The starting design was a 123-residue nanobody against an Asp23/Gls24 family envelope stress response protein from Eubacteriales.

Target sequence: MEPKNNKATGSMKISEEVVATIVKSVLSEIEGVHSLATRPVAPSEMLMKNASLKPITIYLSADVAAIDICVNLCFGVKLKSIAEQIQQKVKDTVQDMTGIAVSKVNVFVAGAKPKEQA

Starting nanobody: QVQLQESGGGLVQAGGSLRLSCTTSGLTSRINEISWFRQAPGEEREFVGAIVRIIGLTDYADSVKGRFTISRDNAKNTFYLQMNSLKTEDTAVYYCAAGRLIGLTSPEDYRYWGQGTQVTVSS

The two are predicted to dock like this:
């Protein structure tokens, strides 16, 4: 594994990729989350040097992270409830595992999908 | 009661390979990282590598990158350190340790420790 050294934290080199992998693990355990989704890049975002198509984007600054997550939800879930659950669980887990403060978790819902056959 | 037990140490020729095991019991959900440290005679304990328990990501000290690999067997509650291309400077007592925060490399950041297993690399 090769950690990126773009943004150092106060404890050690916790890279954006490490945090994103933690977030993926958390999302896989939340009932009602179907899959990760890429969000469309708006024309104004295409002109920005930080435009991102990734389902999970981590913005690290000092010892604080902001996290953007784009998902498809399972059909039939309560949107507000599942979004709040994602926000709380992602924040709690990232802070517990890394010691990095999480200032916000933005959840973007790309769509709804039926549950897959087991 | 968190317990860690290393095994697999021994004598090996330079250039050889050895696999250490860290058998764990009682790991709580708050334990997120299993790490390997080593201590050569007259030196302080040195970080070797770590594995993040729930996601399987690994990190290594520069001195061992490309030669050592950490893996796990969740069914056996066991973590492994595969050591290849061993050098005489790898001679040390190897310890496994467990902690809450990931990405930390200092021995004082880890609460739980095994007893250690001796690895001796002869020239």
């Amino acid at each position: 594994m090769e950690p990126k050294n773009n943004k150092a934290t106060g404890s050690m080199k916790i890279s954006e990729e490490v945090v994103a992998t933690i977030v993926k693990s958390v999302l896989s355990e939340i009932e009602g989350v179907h899959s990760l989704a890429t969000r469309p890049v708006a024309p104004s975002e295409m002109l920005m040097k930080n435009a991102s198509l990734k389902p999970i984007t981590i913005y690290l600054s000092a010892d604080v992270a902001a996290i953007d997550i784009c998902v498809n939800l399972c059909f039939g879930v309560k949107l507000k409830s599942i979004a709040e659950q994602i926000q709380q669980k992602v924040k709690d887990t990232v802070q517990d595992m890394t010691g990095i403060a999480v200032s916000k978790v933005n959840v973007f819902v790309a769509g709804a999908k039926p549950k897959e056959q087991a | 009661q968190v317990q860690l037990q290393e095994s697999g140490g021994g004598l090996v020729q330079a250039g050889g390979s050895l696999r250490l095991s860290c058998t764990t019991s009682g790991l709580t959900s708050r334990i997120n990282e299993i790490s390997w440290f080593r201590q050569a005679p007259g030196e302080e304990r040195e970080f070797v590598g770590a594995i993040v328990r729930i996601i399987g990501l690994t990190d290594y000290a520069d001195s061992v990158k490309g030669r050592f690999t950490i893996s796990r067997d969740n069914a056996k509650n066991t973590f492994y350190l595969q050591m290849n291309s061993l050098k005489t400077e790898d001679t040390a007592v190897y310890y496994c340790a467990a902690g809450r925060l990931i990405g930390l490399t200092s021995p004082e950041d880890y609460r739980y420790w095994g007893q250690g297993t001796q690895v001796t690399v002869s020239s």

Effects on binding were judged in silico, so structures and outcomes alike were computed, not measured. Residues were numbered sequentially along each chain, not by an antibody scheme.

The nanobody sat with all three CDR loops against a largely helical patch. Arg30 in CDR1 and Arg100 in CDR3 formed salt bridges with target Asp96, while Asn32, Ile54 and Ile102 gathered around target Met97. In CDR2, Ile55 and Leu57 lay along target Val18, Thr21 and Ile22. Each variant was made from the best design so far, called the parent.

## Variant 1: N32D/I54F/D59E/L101V

In the parent, Asn32 and Ile54 rested on target Met97, Asp59 grazed target Met12, and Leu101 lay against target Thr98. Together, the four changes sharply decreased predicted affinity and were dropped. The variant could not be placed reliably on the target, and no single change could be blamed.

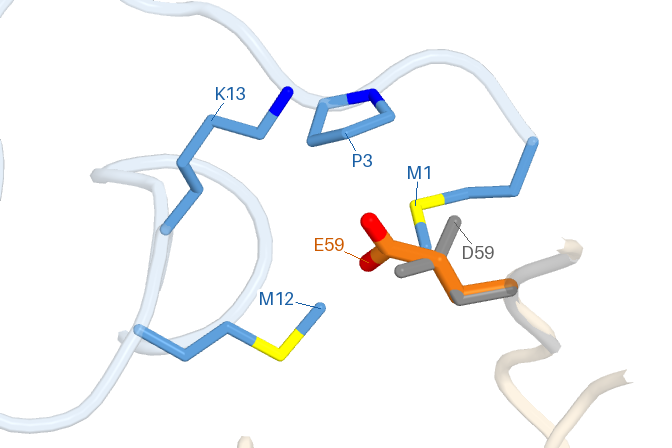
D59E near target Met12 and Lys13, with the variant laid onto the parent's pose (old side chain gray, new one orange, target residues blue). Dashes in these pictures mark polar contacts in a single prediction; only those that persist from model to model count as bonds in the text.

## Variant 2: L104Y

Leu104 in CDR3 only brushed target Ser11. The computed call for L104Y was a large loss. No dependable binding position emerged. The larger ring may have been hard to accommodate, but leucine's faint contact did not explain so steep a fall.

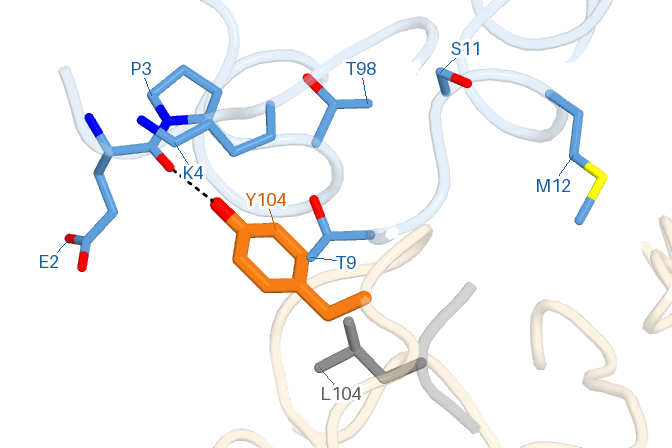
L104Y near target Thr9, Ser11, Met12 and Thr98.

## Variant 3: L57I/G99S/I102F/G103F

Leu57 touched target Val18, and Ile102 nestled among target Ile14, Met97 and Thr98, sharing a backbone hydrogen bond with Met97. The binder's Gly99 had no lasting contact, and its Gly103 skimmed target Met12 and Ile14. The predicted binding outlook was strongly negative. The modeled complex was uncertain, possibly because two adjacent new rings crowded CDR3.

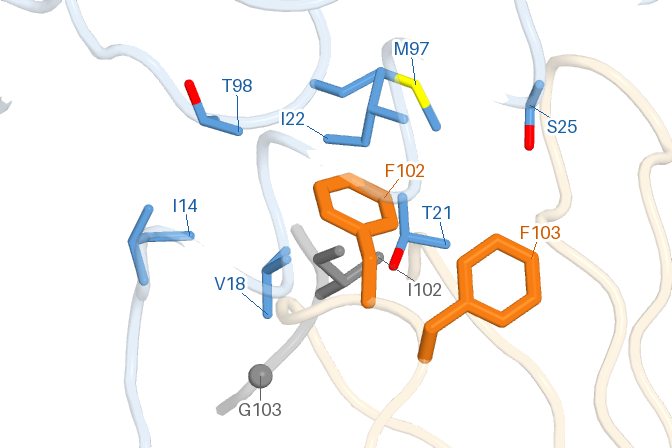
I102F and G103F with target Ile14, Val18, Met97 and Thr98.

## Variant 4: N32M

Asn32 in CDR1 leaned on target Met97. The N32M variant was expected to bind far less tightly than the parent. It had no trustworthy placement. A long, nonpolar side chain may have been a poor match for a spot so near the charge of target Asp96.

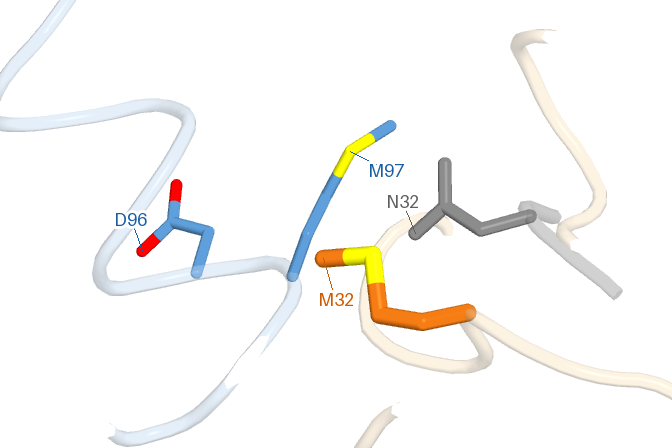
N32M beside target Asp96 and Met97.

## Variant 5: R30N/L101Y/I102V/G103F

Arg30 paired with target Asp96. In CDR3, Leu101 met target Thr98, Ile102 met target Ile14, Met97 and Thr98, and Gly103 just reached target Met12 and Ile14. As modeled, the combination appeared to impair binding severely. Its contacts could not be read with confidence. Loss of the positive charge, altered CDR3 packing or both could have been responsible.

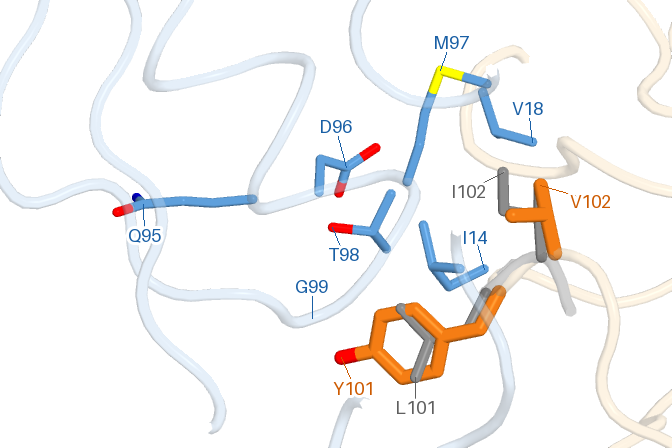
L101Y and I102V laid onto the parent's pose, near target Ile14, Met97 and Thr98.

## Variant 6: I31T

Ile31 in CDR1 made no consistent contact with the target. The I31T change left predicted affinity about the same and was not kept. Threonine made no consistent contact either, which probably explained why a smaller, more polar residue was tolerated.

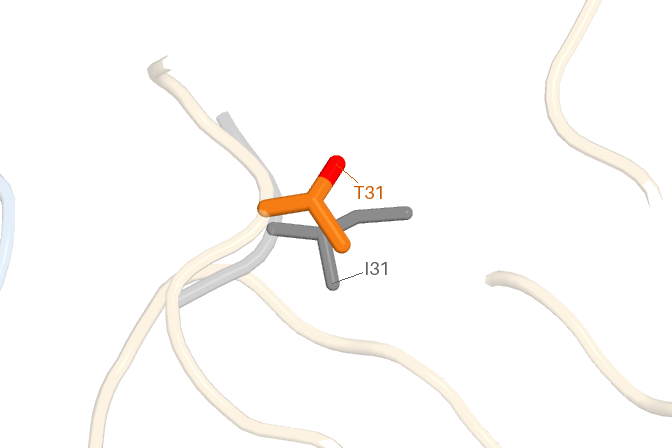
I31T, with no target residue close enough to draw.

## Variant 7: I102V

Ile102 sat against target Ile14, Met97 and Thr98. The computed call for I102V alone was a large loss. The binder no longer had a well-defined position. Valine is just one carbon shorter and offers the same backbone groups, so isoleucine's extra reach was probably needed to fill this mostly hydrophobic site.

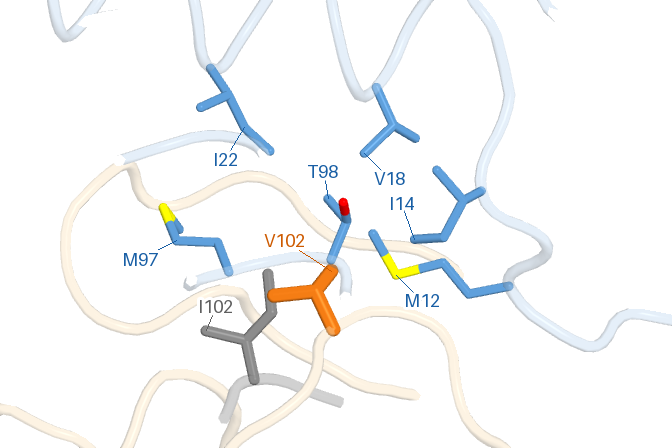
I102V among target Ile14, Val18, Ile22, Met97 and Thr98.

## Variant 8: R100N/T105V

Arg100 formed a salt bridge with target Asp96 and a hydrogen bond to its backbone, whereas Thr105 had no regular partner. The predicted outlook for this pair was negative. No reliable arrangement was found. Trading a long cation for a short, neutral amide seemed the likelier cause, though neither change was tried alone.

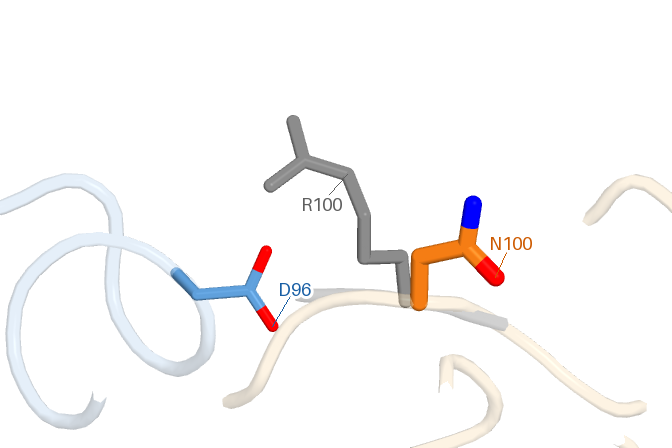
R100N laid onto the parent's pose, beside target Asp96.

## Variant 9: R30Y

Arg30 lay against target Asp96 and supplied the other salt bridge to it. The R30Y variant was expected to bind much more weakly than the parent. Its position on the target was unresolved. Tyrosine offers bulk and a hydroxyl but no positive charge, which suggested that the ion pair mattered.

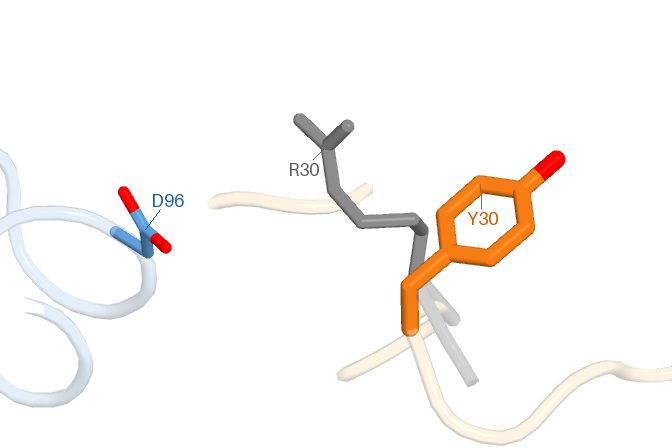
R30Y beside target Asp96.

## Variant 10: L57I

Leu57 in CDR2 rested on target Val18. When modeled, L57I appeared to leave binding essentially unaffected, so the starting design remained the parent. Ile57 touched both Val18 and Thr21 of the target, but binder Ile54 lost its contact with target Met97. The two effects may have canceled.

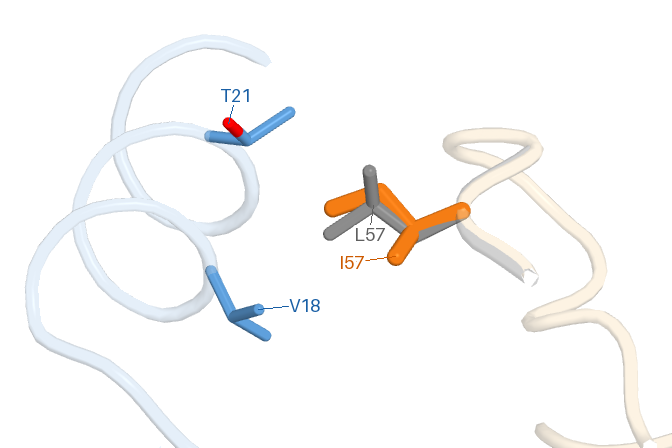
L57I with target Val18 and Thr21, the parent laid onto the new pose.

## Variant 11: I31T/I54R/L101H/R111D

Ile54 touched target Met97 and Leu101 touched target Thr98, while Ile31 and Arg111 had no stable contacts. Together, the changes increased predicted affinity, and all four passed into the new parent.

Arg54 still met target Met97, but also lay against Ser25 and Thr93, hydrogen-bonded to Ser25 and formed a salt bridge with Glu29. His101 rested on target Gly99, Thr31 and Asp111 stayed unengaged, and Arg100 lost its hydrogen bond to the backbone of target Asp96. Arginine plausibly suited position 54 because its aliphatic stem could cover methionine while its charged tip reached polar groups, although its contribution to the gain was not isolated.

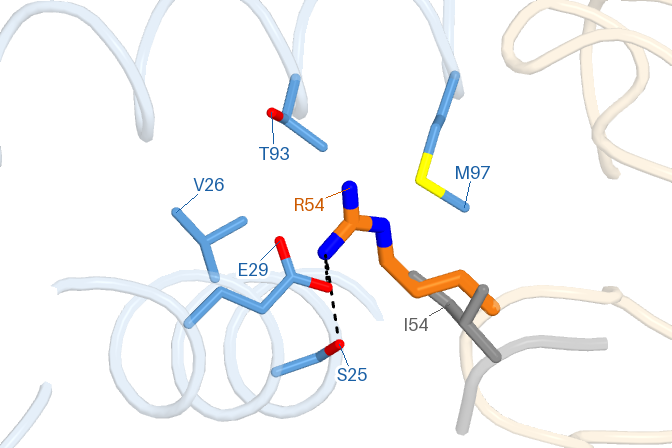
I54R with target Ser25, Glu29, Thr93 and Met97.

## Variant 12: N32H

In the new parent, Asn32 hydrogen-bonded to target Asp96 and touched Met97. The computed call for N32H was a gain, and this variant became the parent. His32 preserved both interactions and also packed against target Asp96. Unlike the methionine tried earlier, histidine could add surface while still donating a hydrogen bond, a likely reason for the difference.

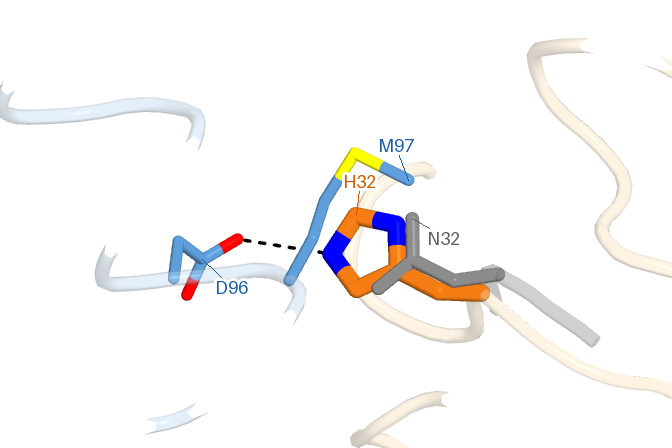
N32H beside target Asp96 and Met97.

## Variant 13: R54Y

Arg54 engaged target Ser25, Glu29 and Met97. The predicted outlook for R54Y was strongly negative, and arginine stayed. No convincing complex formed in the prediction. A rigid, neutral ring could not replace the salt bridge to target Glu29, which supported the idea that arginine's charge and flexible reach were useful here.

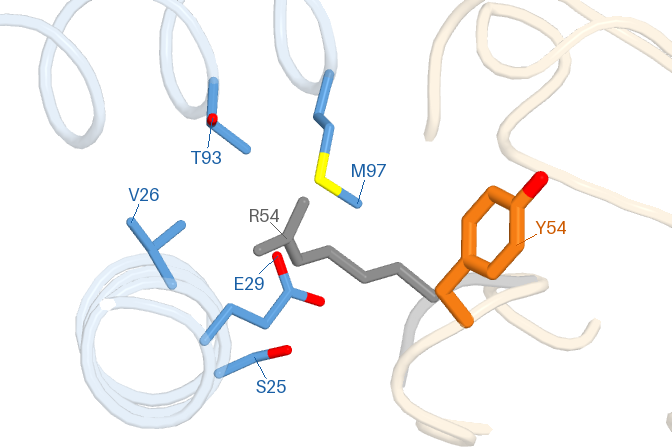
R54Y with target Ser25, Glu29, Thr93 and Met97.

## Variant 14: G103Y

Gly103 made only glancing contact with target Met12 and Ile14. The G103Y variant was expected to bind less tightly than the parent and was set aside. Tyr103 did reach target Lys13, Ile14 and Val18, so the contacts alone did not explain the loss. Its ring or hydroxyl may have fitted this surface awkwardly.

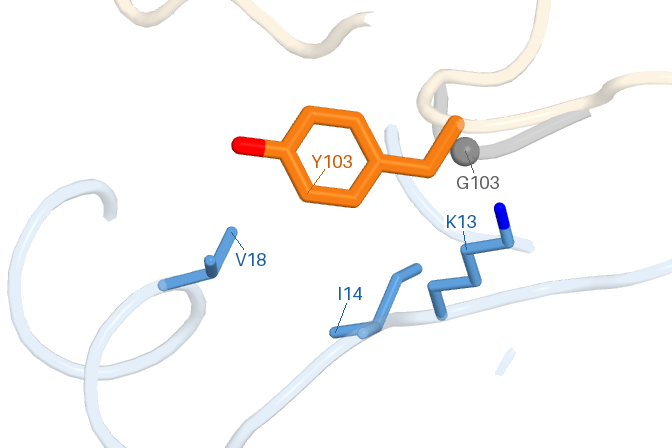
G103Y with target Lys13, Ile14 and Val18, the parent laid onto the new pose.

## Variant 15: R30K/I55V/L57R/D59E

Arg30 paired with target Asp96, Ile55 covered target Thr21 and Ile22, and Leu57 covered target Val18. By this point, Asp59 lay against target Met12 and hydrogen-bonded to its backbone. As modeled, the set appeared to impair binding greatly and was discarded. The variant's placement was too uncertain to interpret. Putting a charge against target Val18 was one plausible cause, but the three conservative changes could also have disturbed close fits.

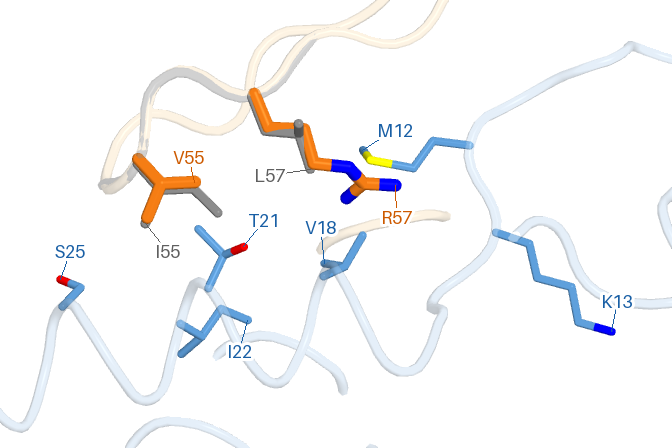
L57R and I55V laid onto the parent's pose, near target Val18, Thr21 and Ile22.

## Variant 16: H32N/G103L

His32 hydrogen-bonded to target Asp96 and rested on it and Met97, while Gly103 scarcely reached target Met12 and Ile14. The two changes increased predicted affinity, and both were carried forward.

The restored Asn32 kept the hydrogen bond and the contact with target Met97. Leu103 settled onto target Met12, Ile14 and Val18. Since histidine had earlier outperformed asparagine at position 32, leucine was the likelier source of the gain, though it was not tried alone. Its branched aliphatic chain presumably matched this hydrophobic patch better than a flat aromatic ring did.

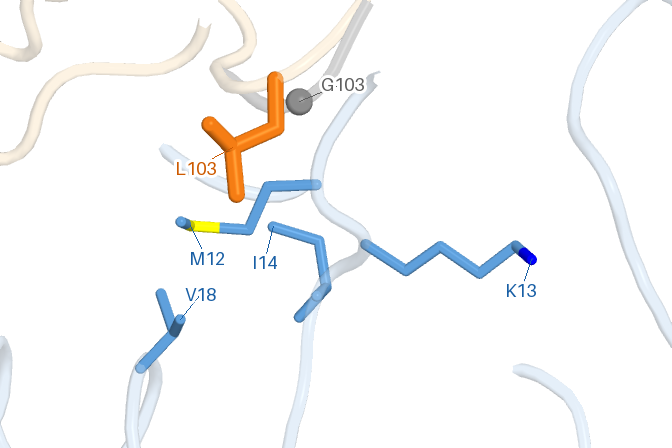
G103L with target Met12, Lys13, Ile14 and Val18.

## Variant 17: R30N/T105E

Arg30 held its salt bridge to target Asp96, and Thr105 lightly touched target Ser11. The computed call for R30N/T105E was a loss, and the parent was retained. The binder shifted, leaving Asn30 in only marginal contact with target Asp96. Glu105 formed a salt bridge with target Lys13, and Leu103 exchanged target Met12 for Lys13. The new ion pair apparently did not make up for the lost one and the altered packing.

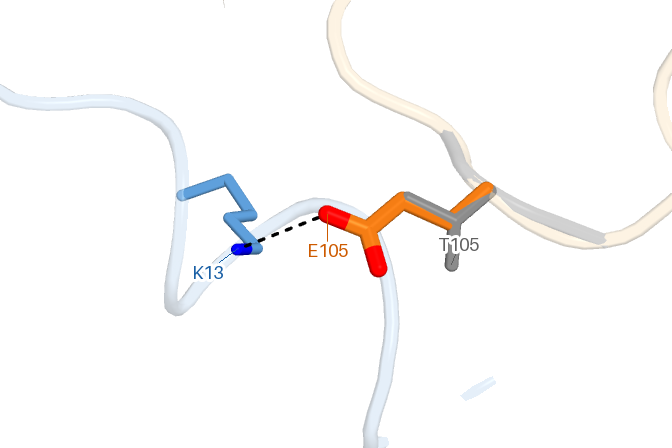
T105E beside target Lys13, the parent laid onto the new pose.

## The final design and the target's preferences

The best design was variant 16, which differed from the start by I31T/I54R/L101H/G103L/R111D. It was predicted to bind far better than the starting nanobody, with moderate confidence in the modeled interface.

Final nanobody: QVQLQESGGGLVQAGGSLRLSCTTSGLTSRTNEISWFRQAPGEEREFVGAIVRRIGLTDYADSVKGRFTISRDNAKNTFYLQMNSLKTEDTAVYYCAAGRHILLTSPEDYDYWGQGTQVTVSS

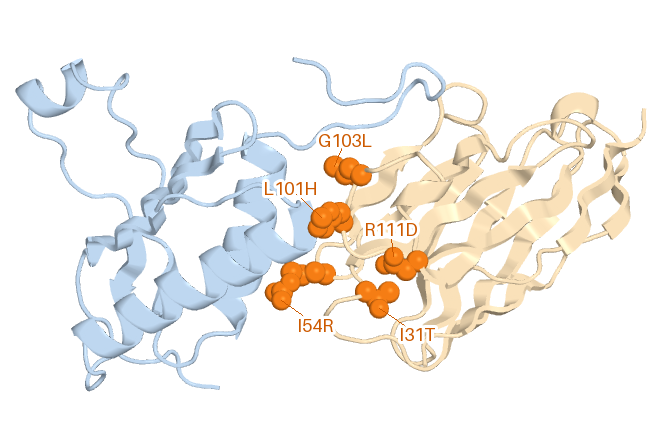
The whole final complex, with the target pale blue, the binder pale orange and side chains that differ from the start as orange spheres.

The predictions favored a binder with aliphatic side chains on the target's hydrophobic patch and arginines at the acidic residues nearby. In CDR3, that meant isoleucine at 102 against target Ile14 and Met97, with a backbone hydrogen bond to the latter, and leucine at 103 over target Met12, Ile14 and Val18. In CDR2, Ile55 covered target Thr21 and Ile22, and either leucine or isoleucine served at 57.

The preferred polar contacts came from arginines at 30 and 100, both paired with target Asp96, and an arginine at 54 reaching target Ser25 and Glu29. Position 32 suited a hydrogen-bond donor, asparagine or histidine. Binder Asp59 and the framework residues Asp62 and Lys65 added hydrogen bonds to the backbone of the target's Gly10 to Met12 stretch, although none was probed alone.

The predictions disfavored shortening Ile102 to valine, placing methionine at 32, and placing tyrosine at 30, 54, 103 or 104. They also argued against giving up any of the arginines at 30, 54 and 100, since every variant that replaced one fared worse than its parent.